Biochemist: The target is a fimbrial protein from Enterobacter asburiae: MHGASLEKDVNYTLNCANADESKTLVMRINGSGTTFDDKLLKTSIPELGIKIKADGIDYPVNTDLVMTTSSTKPALKALLVQQSGTHLPTGDFTAAATMTVDYQ

The starting antibody Fv, numbered sequentially along each chain, is: VH: QVQLQESGPGLVKPSETLSVTCTVSGGSISDRSASWGWIRQPPGKGLEWIGSIILLKYTYYNPSLKSRVTISVDTSKNQFSLKLSSVTAADTAVYYCARRKHEYTNGVIILEGHGLDHWGQGTLVTVSS VL: DIQMTQSPSTLSASVGDSVTITCRASQSIYDYLAWYQQKPGKAPKLLIYKASTLQSGVPSRFSGSGSGTEFTLTISSLQPDDFATYYCQQYRFDRSTFGQGTKLEIK

In silico complex, binder last:
């Protein structure tokens, strides 16, 4: 972590006003993976990916996360991950993903 | 230590419903870090995943079987069951139940998972007149 | 659906040999791959999960590698107990699939 990574919150809300408590929810963060580690979200810099964590557990892109309507919604964090053996110039980057949350 | 034991009918007639029950001991079917699955193996052939259940409610089924399969849980008996409707001779197999552990926190499971680390001994179900 | 193709279907080897079994996925499964050993009349036994993580109690002569679409199980210094059928399983998506199996026979 020292000097290499910063965690950022991924802010999101769930509206369960019409939710049936007997149902499960399936969350997925959809996006392109990096070429060096396809569990990481691709950025505009090929050597730079984004790791997502759900309540401190690694949460790969395109992976189902299952919970009930009574579960505390997970805290999502994003961390920058640099491809091993590379150096990044300073500058901006972009990334894109789609979050879906569906009933079972 | 978790142990799984299948019980089934042995023989089922064509067009009827095959039913197999898995009893869990040394652990709980309500373990939120686990999913519970059914796998079958026709004699002399390979393994086929049938379906799994997570958080007592969320079911995943093999698409080739989905229209005929139901997996259910009885928490009072610490059991989960498979029903397969409209059977034919092609459904003759050893039926296994198994457990998979998952990454889990605060009631949330990430379906990254581990392997199927506990299996029952299997029960043969033959579909015949 | 993701198809898993194992090769070879049958492998003959002697005690003391090292062998490699390959499993190919029709699309990327990251490292969500497990290997199982099955002896006649017995349930499968988990050897490796997450492509390369050795299950507790499994001898270190078993090793796994790979990610994405290509995976290998290597058994070094074969013992008599290792002659069995081996299956790979993908579990990345909500629909798991097994390879067709590789029978490892004594030469």
């Amino acid at each position: 972590m020292h000097g290499a990574s910063l965690e950022k919150d991924v802010n999101y809300t769930l509206n369960c006003a019409n939710a049936d408590e007997s149902k499960t929810l399936v969350m997925r963060i959809n996006g392109s993976g990096t070429t060096f580690d396809d569990k990481l979200l691709k950025t505009s810099i090929p050597e730079l990916g984004i790791k997502i964590k759900a309540d401190g557990i690694d949460y790969p892109v395109n992976t189902d996360l299952v919970m009930t309507t009574s579960s505390t919604k997970p805290a999502l964090k994003a961390l920058l991950v640099q491809q091993s053996g590379t150096h990044l110039p300073t500058g901006d980057f972009t990334a894109a993903a789609t979050m879906t949350v569906d009933y079972q | 230590q978790v142990q799984l034991q299948e019980s089934g009918p042995g023989l089922v007639k064509p067009s009827e419903t095959l039913s197999v029950t898995c009893t869990v001991s040394g652990g709980s079917i309500s373990d939120r870090s686990a999913s519970w699955g059914w796998i079958r193996q026709p004699p002399g052939k390979g393994l086929e995943w049938i379906g799994s259940i997570i958080l007592l409610k969320y079911t995943y089924y093999n698409p080739s079987l989905k229209s005929r399969v139901t997996i259910s849980v009885d928490t009072s008996k610490n059991q989960f069951s498979l029903k397969l409707s409209s059977v034919t001779a092609a459904d003759t197999a050893v039926y296994y139940c198994a457990r998979r552990k998952h990454e889990y926190t605060n009631g949330v499971i990430i379906l990254e998972g581990h392997g199927l680390d506990h299996w029952g001994q299997g029960t043969l179900v033959t579909v015949s007149s | 659906d993701i198809q898993m193709t194992q090769s070879p279907s049958t492998l003959s080897a002697s005690v003391g040999d090292s062998v490699t079994i390959t499993c190919r996925a029709s699309q990327s499964i990251y490292d969500y791959l497990a290997w199982y050993q099955q002896k006649p009349g017995k349930a499968p036994k988990l050897l490796i999960y997450k492509a390369s993580t050795l299950q507790s109690g499994v001898p270190s002569r078993f090793s796994g590698s790979g990610s994405g679409t290509e995976f290998t199980l290597t058994i070094s210094s074969l013992q008599p107990d290792d002659f069995a059928t081996y299956y790979c399983q993908q579990y990345r998506f909500d629909r798991s699939t097994f390879g067709q199996g590789t029978k490892l026979e004594i030469k």

Structural biologist: Every structure and binding outcome here is computed, not measured.

Biochemist: What do heavy-chain tyrosine 60 to arginine and valine 108 to isoleucine do?

Structural biologist: Computed binding goes up, making this mutant the incumbent. Heavy-chain residue 60 loses its hydrogen bond to target Asp64. In CDR-H3, Val108 rests on target Leu65, whereas the larger isoleucine also reaches Ala54, Asp55, Ile57, Met67 and Pro74. Filling that largely hydrophobic patch may help, though neither replacement is isolated.

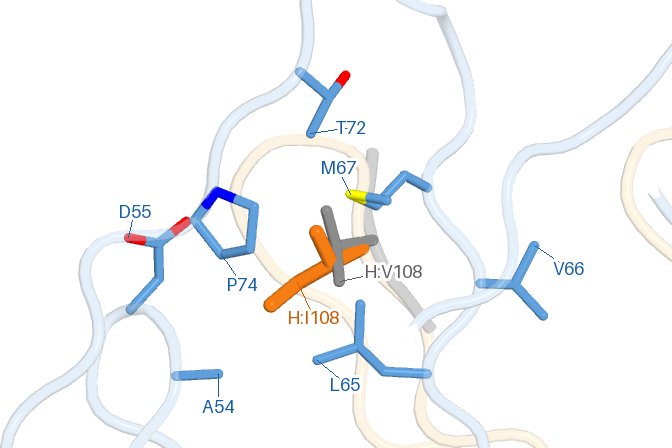
Heavy-chain valine 108 to isoleucine by target Leu65, Met67 and Pro74, with the old side chain gray, the new orange and the target blue. These views use one predicted model apiece and draw its polar contacts as dashes; the text goes by what most predictions agree on, which may be fewer bonds.

Biochemist: And heavy-chain lysine 57 to arginine with light-chain tyrosine 30 to arginine?

Structural biologist: The pair comes out ahead in the prediction and is kept. Heavy-chain Arg57 stays against target Ser22 but loses a hydrogen bond to Glu21's backbone. In CDR-L1, Arg30 trades tyrosine's hydrogen bond to target Asn62 for one to Thr63 and adds a salt bridge with Asp38, a possible contributor.

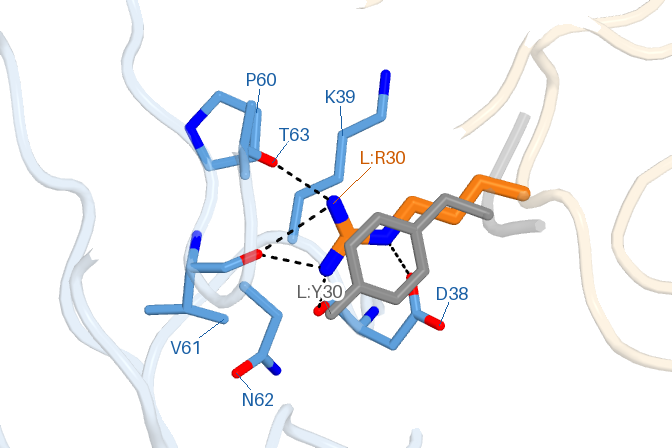
Light-chain tyrosine 30 to arginine by target Asp38, Asn62 and Thr63.

Biochemist: What about heavy-chain isoleucine 109 to threonine?

Structural biologist: Computed binding goes up, so threonine stays. Both residues make the same backbone-to-backbone hydrogen bond with target Val66, leaving the gain unexplained.

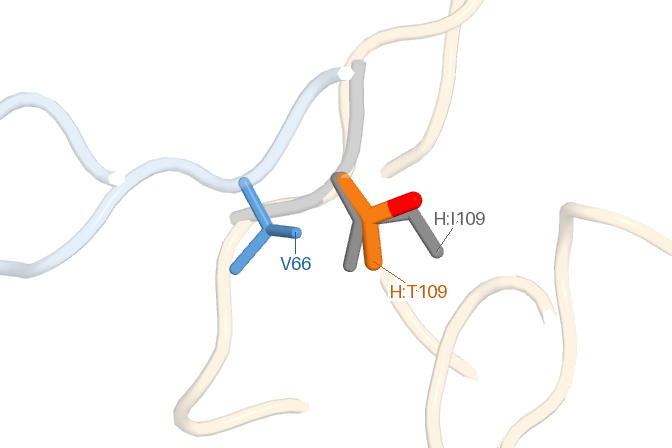
Heavy-chain isoleucine 109 to threonine by target Val66.

Biochemist: Suppose we revert heavy-chain isoleucine 108 to valine, threonine 109 to isoleucine and light-chain arginine 30 to tyrosine?

Structural biologist: That comes out behind in the prediction, and the incumbent stands. Light-chain Tyr30 lacks the salt bridge to target Asp38, while heavy-chain Val108 still lies on target Leu65 and Pro74. Undoing the favorable Thr109 may also matter.

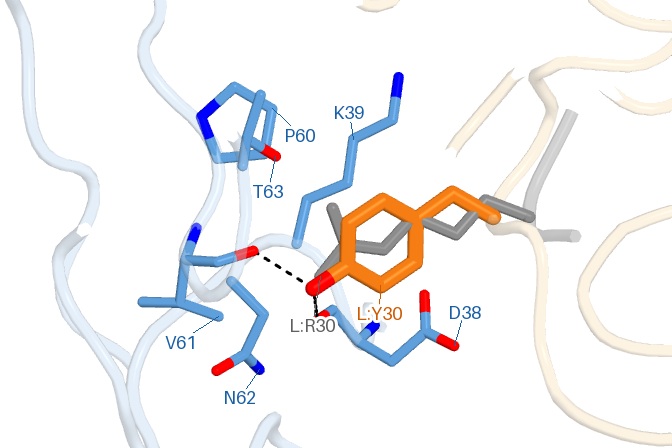
Light-chain arginine 30 to tyrosine by target Asp38, Lys39 and Pro60.

Biochemist: How does heavy-chain glutamate 112 to arginine fare?

Structural biologist: Computed binding goes down, so glutamate remains. It only grazes target Thr63 and Asp64, whereas arginine lies against Pro60 and brings positive charge near Lys39. Repulsion or the extra bulk could be responsible.

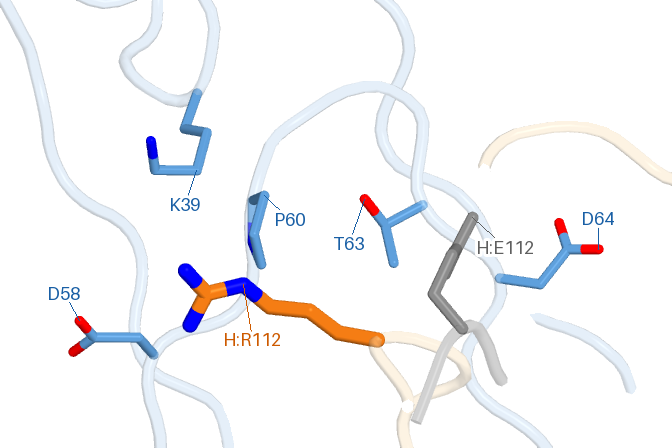
Heavy-chain glutamate 112 to arginine by target Lys39 and Pro60.

Biochemist: And heavy-chain arginine 57 to serine with light-chain aspartate 94 to lysine?

Structural biologist: Computed binding hardly moves, and neither is adopted. Heavy-chain residue 57 exchanges a hydrogen bond to target Ser22 for one to Gln104. Light-chain Lys94 removes a negative charge near target Asp64 but scarcely touches it.

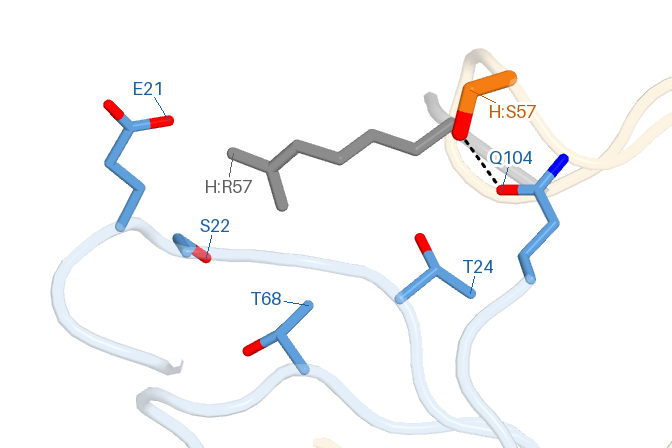
Heavy-chain arginine 57 to serine by target Ser22 and Gln104.

Biochemist: What happens with heavy-chain tyrosine 58 to aspartate?

Structural biologist: It comes out level in the prediction, so tyrosine stays. The CDR-H2 ring covers target Thr24, Val26, Val66 and Gln104; aspartate keeps only Gln104. Heavy-chain Arg57 settles against target Lys23 and Thr24, perhaps compensating.

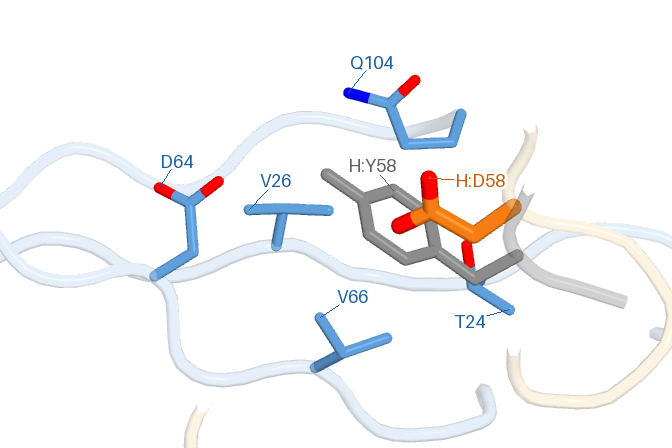
Heavy-chain tyrosine 58 to aspartate by target Thr24, Val26, Val66 and Gln104.

Biochemist: What of heavy-chain alanine 34 to tyrosine, isoleucine 108 to valine and leucine 111 to asparagine, plus light-chain arginine 30 to tyrosine?

Structural biologist: Down goes computed binding, and the mutant is dropped. Heavy-chain Asn111 keeps the backbone bond with target Asp64 but loses leucine's hydrophobic contact with Val66. Heavy-chain Val108 still meets target Leu65, and residue 34 has no lasting contact either way. Light-chain Tyr30 forfeits the salt bridge. The cost cannot be apportioned.

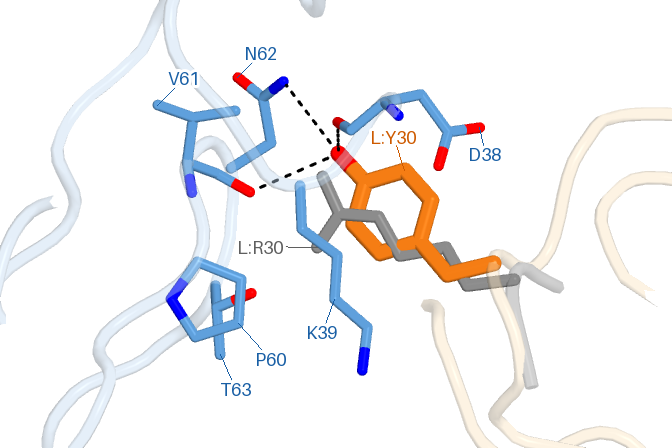
Light-chain arginine 30 to tyrosine by target Asp38, Lys39 and Asn62.

Biochemist: And heavy-chain leucine 55 to phenylalanine, tyrosine 58 to threonine and isoleucine 110 to threonine, with light-chain serine 28 to threonine?

Structural biologist: This mutant comes out far behind in the prediction and is discarded. It has no reliable placement on the target, so its contacts are unknown. The incumbent's heavy-chain Ile110 nestles against target Ile57, Tyr59 and Leu65, which may suit a smaller, polar threonine poorly, but the other replacements could contribute.

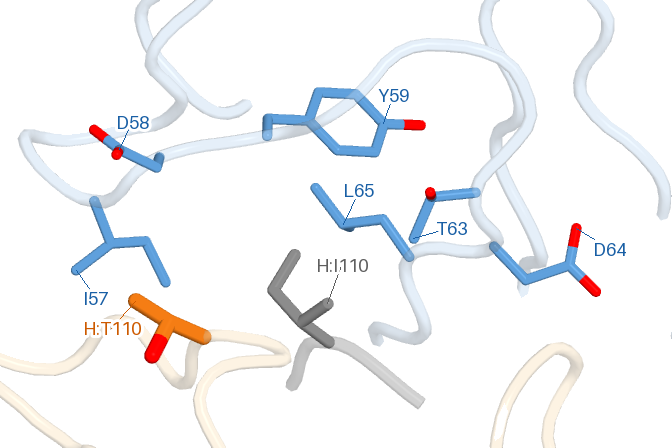
Heavy-chain isoleucine 110 to threonine by target Ile57, Tyr59 and Leu65, with the mutant overlaid on the earlier pose.

Biochemist: How about light-chain aspartate 31 to asparagine and tyrosine 32 to proline?

Structural biologist: Computed binding is about unchanged, as is the incumbent. Light-chain Asp31's salt bridge and Tyr32's packing with target Lys39 disappear, along with Arg30's bridge to target Asp38. Heavy-chain Arg60 gains a hydrogen bond to target Gln104. Those light-chain contacts seem dispensable here.

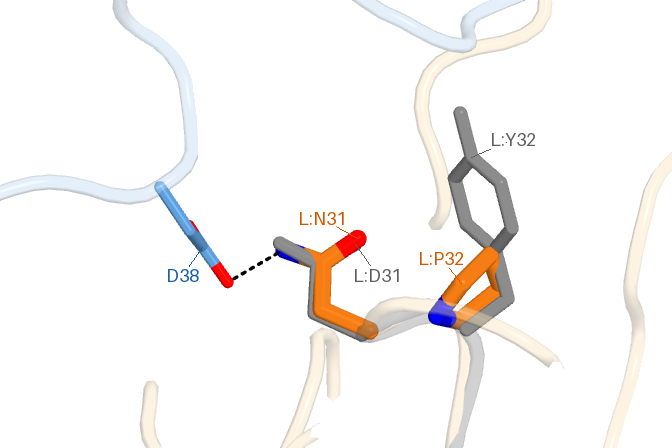
Light-chain aspartate 31 to asparagine and tyrosine 32 to proline by target Asp38, with the old binder overlaid on the new pose.

Biochemist: And heavy-chain asparagine 106 to aspartate with light-chain arginine 30 to leucine?

Structural biologist: Computed binding goes down sharply; neither is kept. Heavy-chain Asp106 loses asparagine's hydrogen bond to target Asp55 and may be repelled by it. Light-chain Leu30 still touches target Asp38 and Lys39, but its side chain cannot form hydrogen bonds or salt bridges.

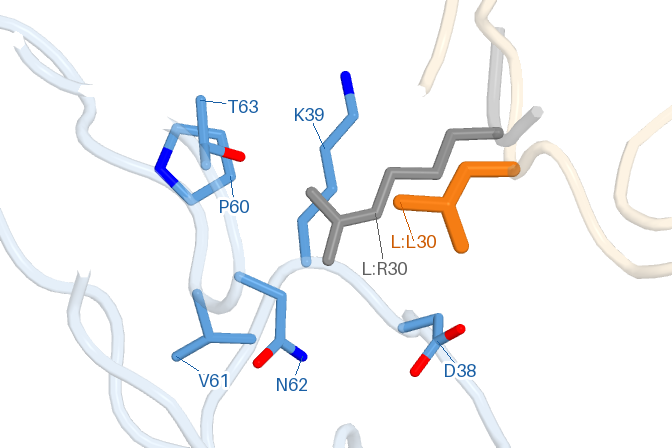
Light-chain arginine 30 to leucine by target Asp38 and Lys39.

Biochemist: What about heavy-chain glutamate 103 to glutamine and glutamate 112 to arginine, with light-chain serine 28 to glycine?

Structural biologist: It comes out well behind in the prediction and is set aside. Heavy-chain Gln103 leans on target Ile57, Arg112 again meets target Pro60, and light-chain Gly28 loses a faint touch on target Asp38. Arg112 is unfavorable alone, but these contacts don't explain so large a fall.

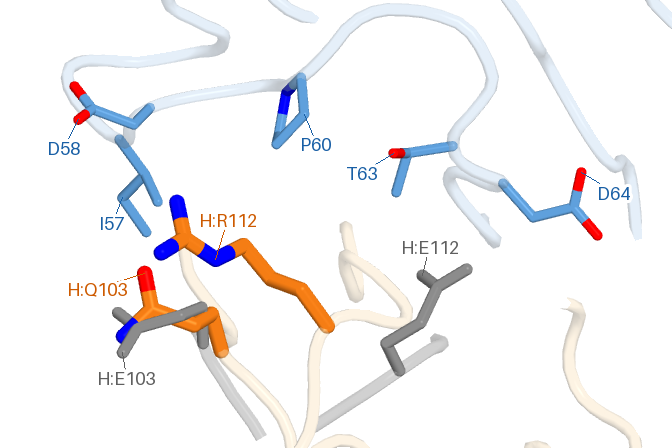
Heavy-chain glutamate 112 to arginine and glutamate 103 to glutamine by target Ile57 and Pro60.

Biochemist: And heavy-chain glutamate 103 to lysine, threonine 105 to leucine and glutamate 112 to aspartate?

Structural biologist: Computed binding goes up, giving a new incumbent. Heavy-chain residue 103, previously just brushing target Ile57, now hydrogen-bonds to Asp58's backbone. Heavy-chain Leu105 offers target Ile57 a more hydrophobic partner than threonine, and Asp112 stays acidic, skimming target Lys39. Any of these could help.

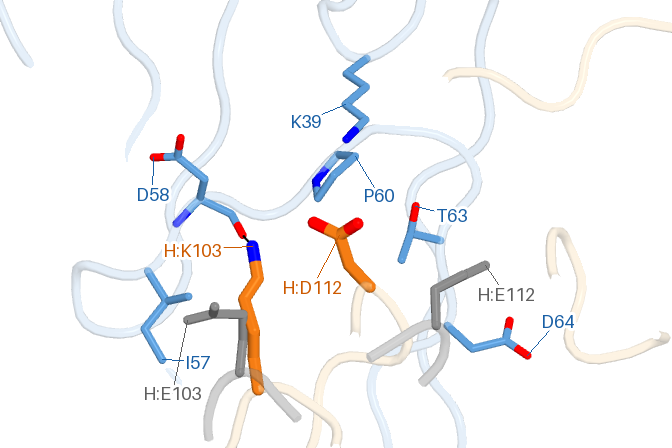
Heavy-chain glutamate 112 to aspartate and glutamate 103 to lysine by target Lys39, Ile57 and Asp58.

Biochemist: What do heavy-chain aspartate 112 to methionine and light-chain arginine 30 to histidine do?

Structural biologist: They come out behind in the prediction and are left out. Heavy-chain Met112 gives up the negative charge and rests on target Pro60, as arginine does. Light-chain His30 touches target Asp38 and Lys39 without arginine's polar bonds. Either could be costly.

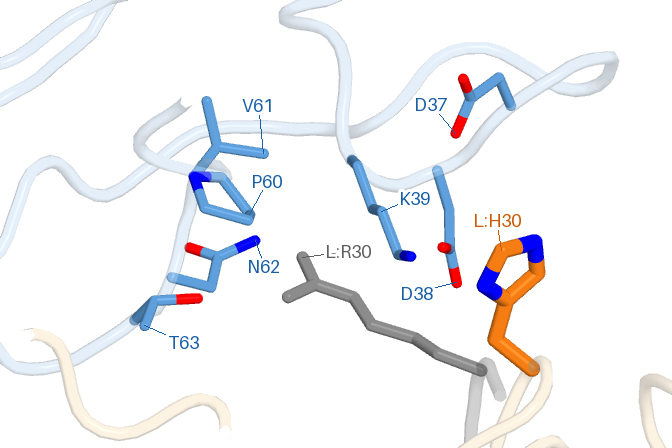
Light-chain arginine 30 to histidine by target Asp38, Lys39 and Thr63.

Biochemist: And heavy-chain leucine 55 to glycine and arginine 57 to lysine, with light-chain arginine 30 to tyrosine?

Structural biologist: Computed binding holds steady, so the incumbent remains. Heavy-chain Gly55 loses target Val66, while Lys57 keeps the bond to target Ser22's backbone. Light-chain Tyr30 hydrogen-bonds to target Asn62 instead of bridging to Asp38. Neither the leucine nor the bridge looks essential.

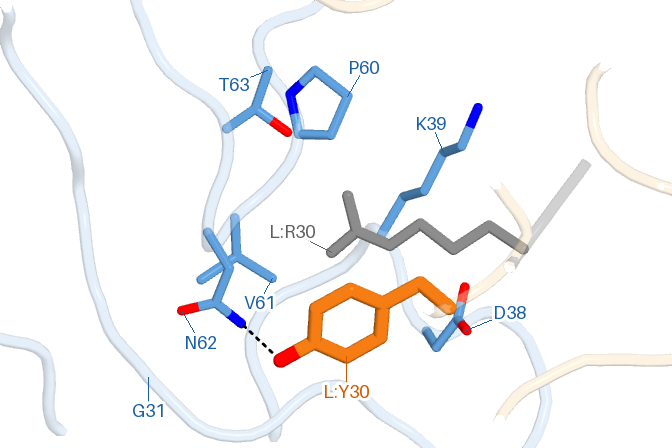
Light-chain arginine 30 to tyrosine by target Asp38 and Asn62.

Biochemist: What about heavy-chain leucine 55 to asparagine, leucine 56 to lysine and arginine 100 to glutamate, plus light-chain arginine 30 to tyrosine?

Structural biologist: This one comes out ahead in the prediction and takes over. Heavy-chain Asn55 only grazes target Val66, residues 56 and 100 have no stable target contact before or after, and light-chain Tyr30 merely rests on target Asp38. The contacts don't account for the gain.

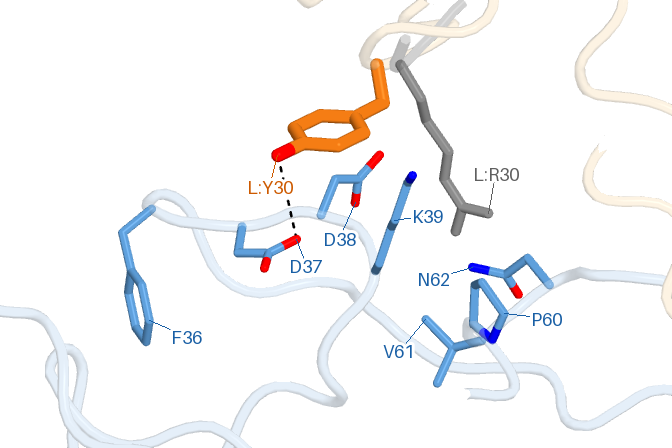
Light-chain arginine 30 to tyrosine by target Asp38 and Lys39.

Biochemist: Which design is best overall?

Structural biologist: That last mutant, far ahead of the start in predicted binding and with a confidently modelled interface: VH: QVQLQESGPGLVKPSETLSVTCTVSGGSISDRSASWGWIRQPPGKGLEWIGSIINKRYTRYNPSLKSRVTISVDTSKNQFSLKLSSVTAADTAVYYCAREKHKYLNGITILDGHGLDHWGQGTLVTVSS VL: DIQMTQSPSTLSASVGDSVTITCRASQSIYDYLAWYQQKPGKAPKLLIYKASTLQSGVPSRFSGSGSGTEFTLTISSLQPDDFATYYCQQYRFDRSTFGQGTKLEIK

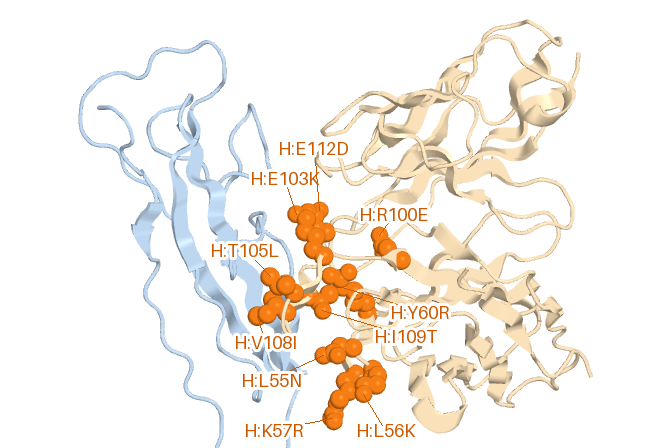
The final complex, target pale blue and binder pale orange, with side chains that differ from the start as orange spheres.

Biochemist: What does this target want from a binder?

Structural biologist: The predictions favor a CDR-H3 whose backbone pairs with target Asp64 and Val66 through heavy-chain Leu111 and Thr109, threonine being preferred to isoleucine. Hydrophobic side chains at heavy-chain 105, 108, 110 and 111 cover target Ile57, Tyr59, Leu65, Val66 and Pro74.

Around that core, heavy-chain Lys103 bonds to target Asp58's backbone, and heavy-chain Arg60 and Tyr58 engage target Asp64, though aspartate is tolerated at 58. Light-chain 30 accommodates arginine or tyrosine beside target Asp38, and light-chain Asp31 makes an apparently optional salt bridge with target Lys39.

The predictions favor an acidic residue at heavy-chain 112, and arginine is the clearest thing to avoid there. On evidence from combined replacements only, they also discourage methionine there, polar residues at heavy-chain 110 or 111, aspartate at heavy-chain 106, and leucine or histidine at light-chain 30.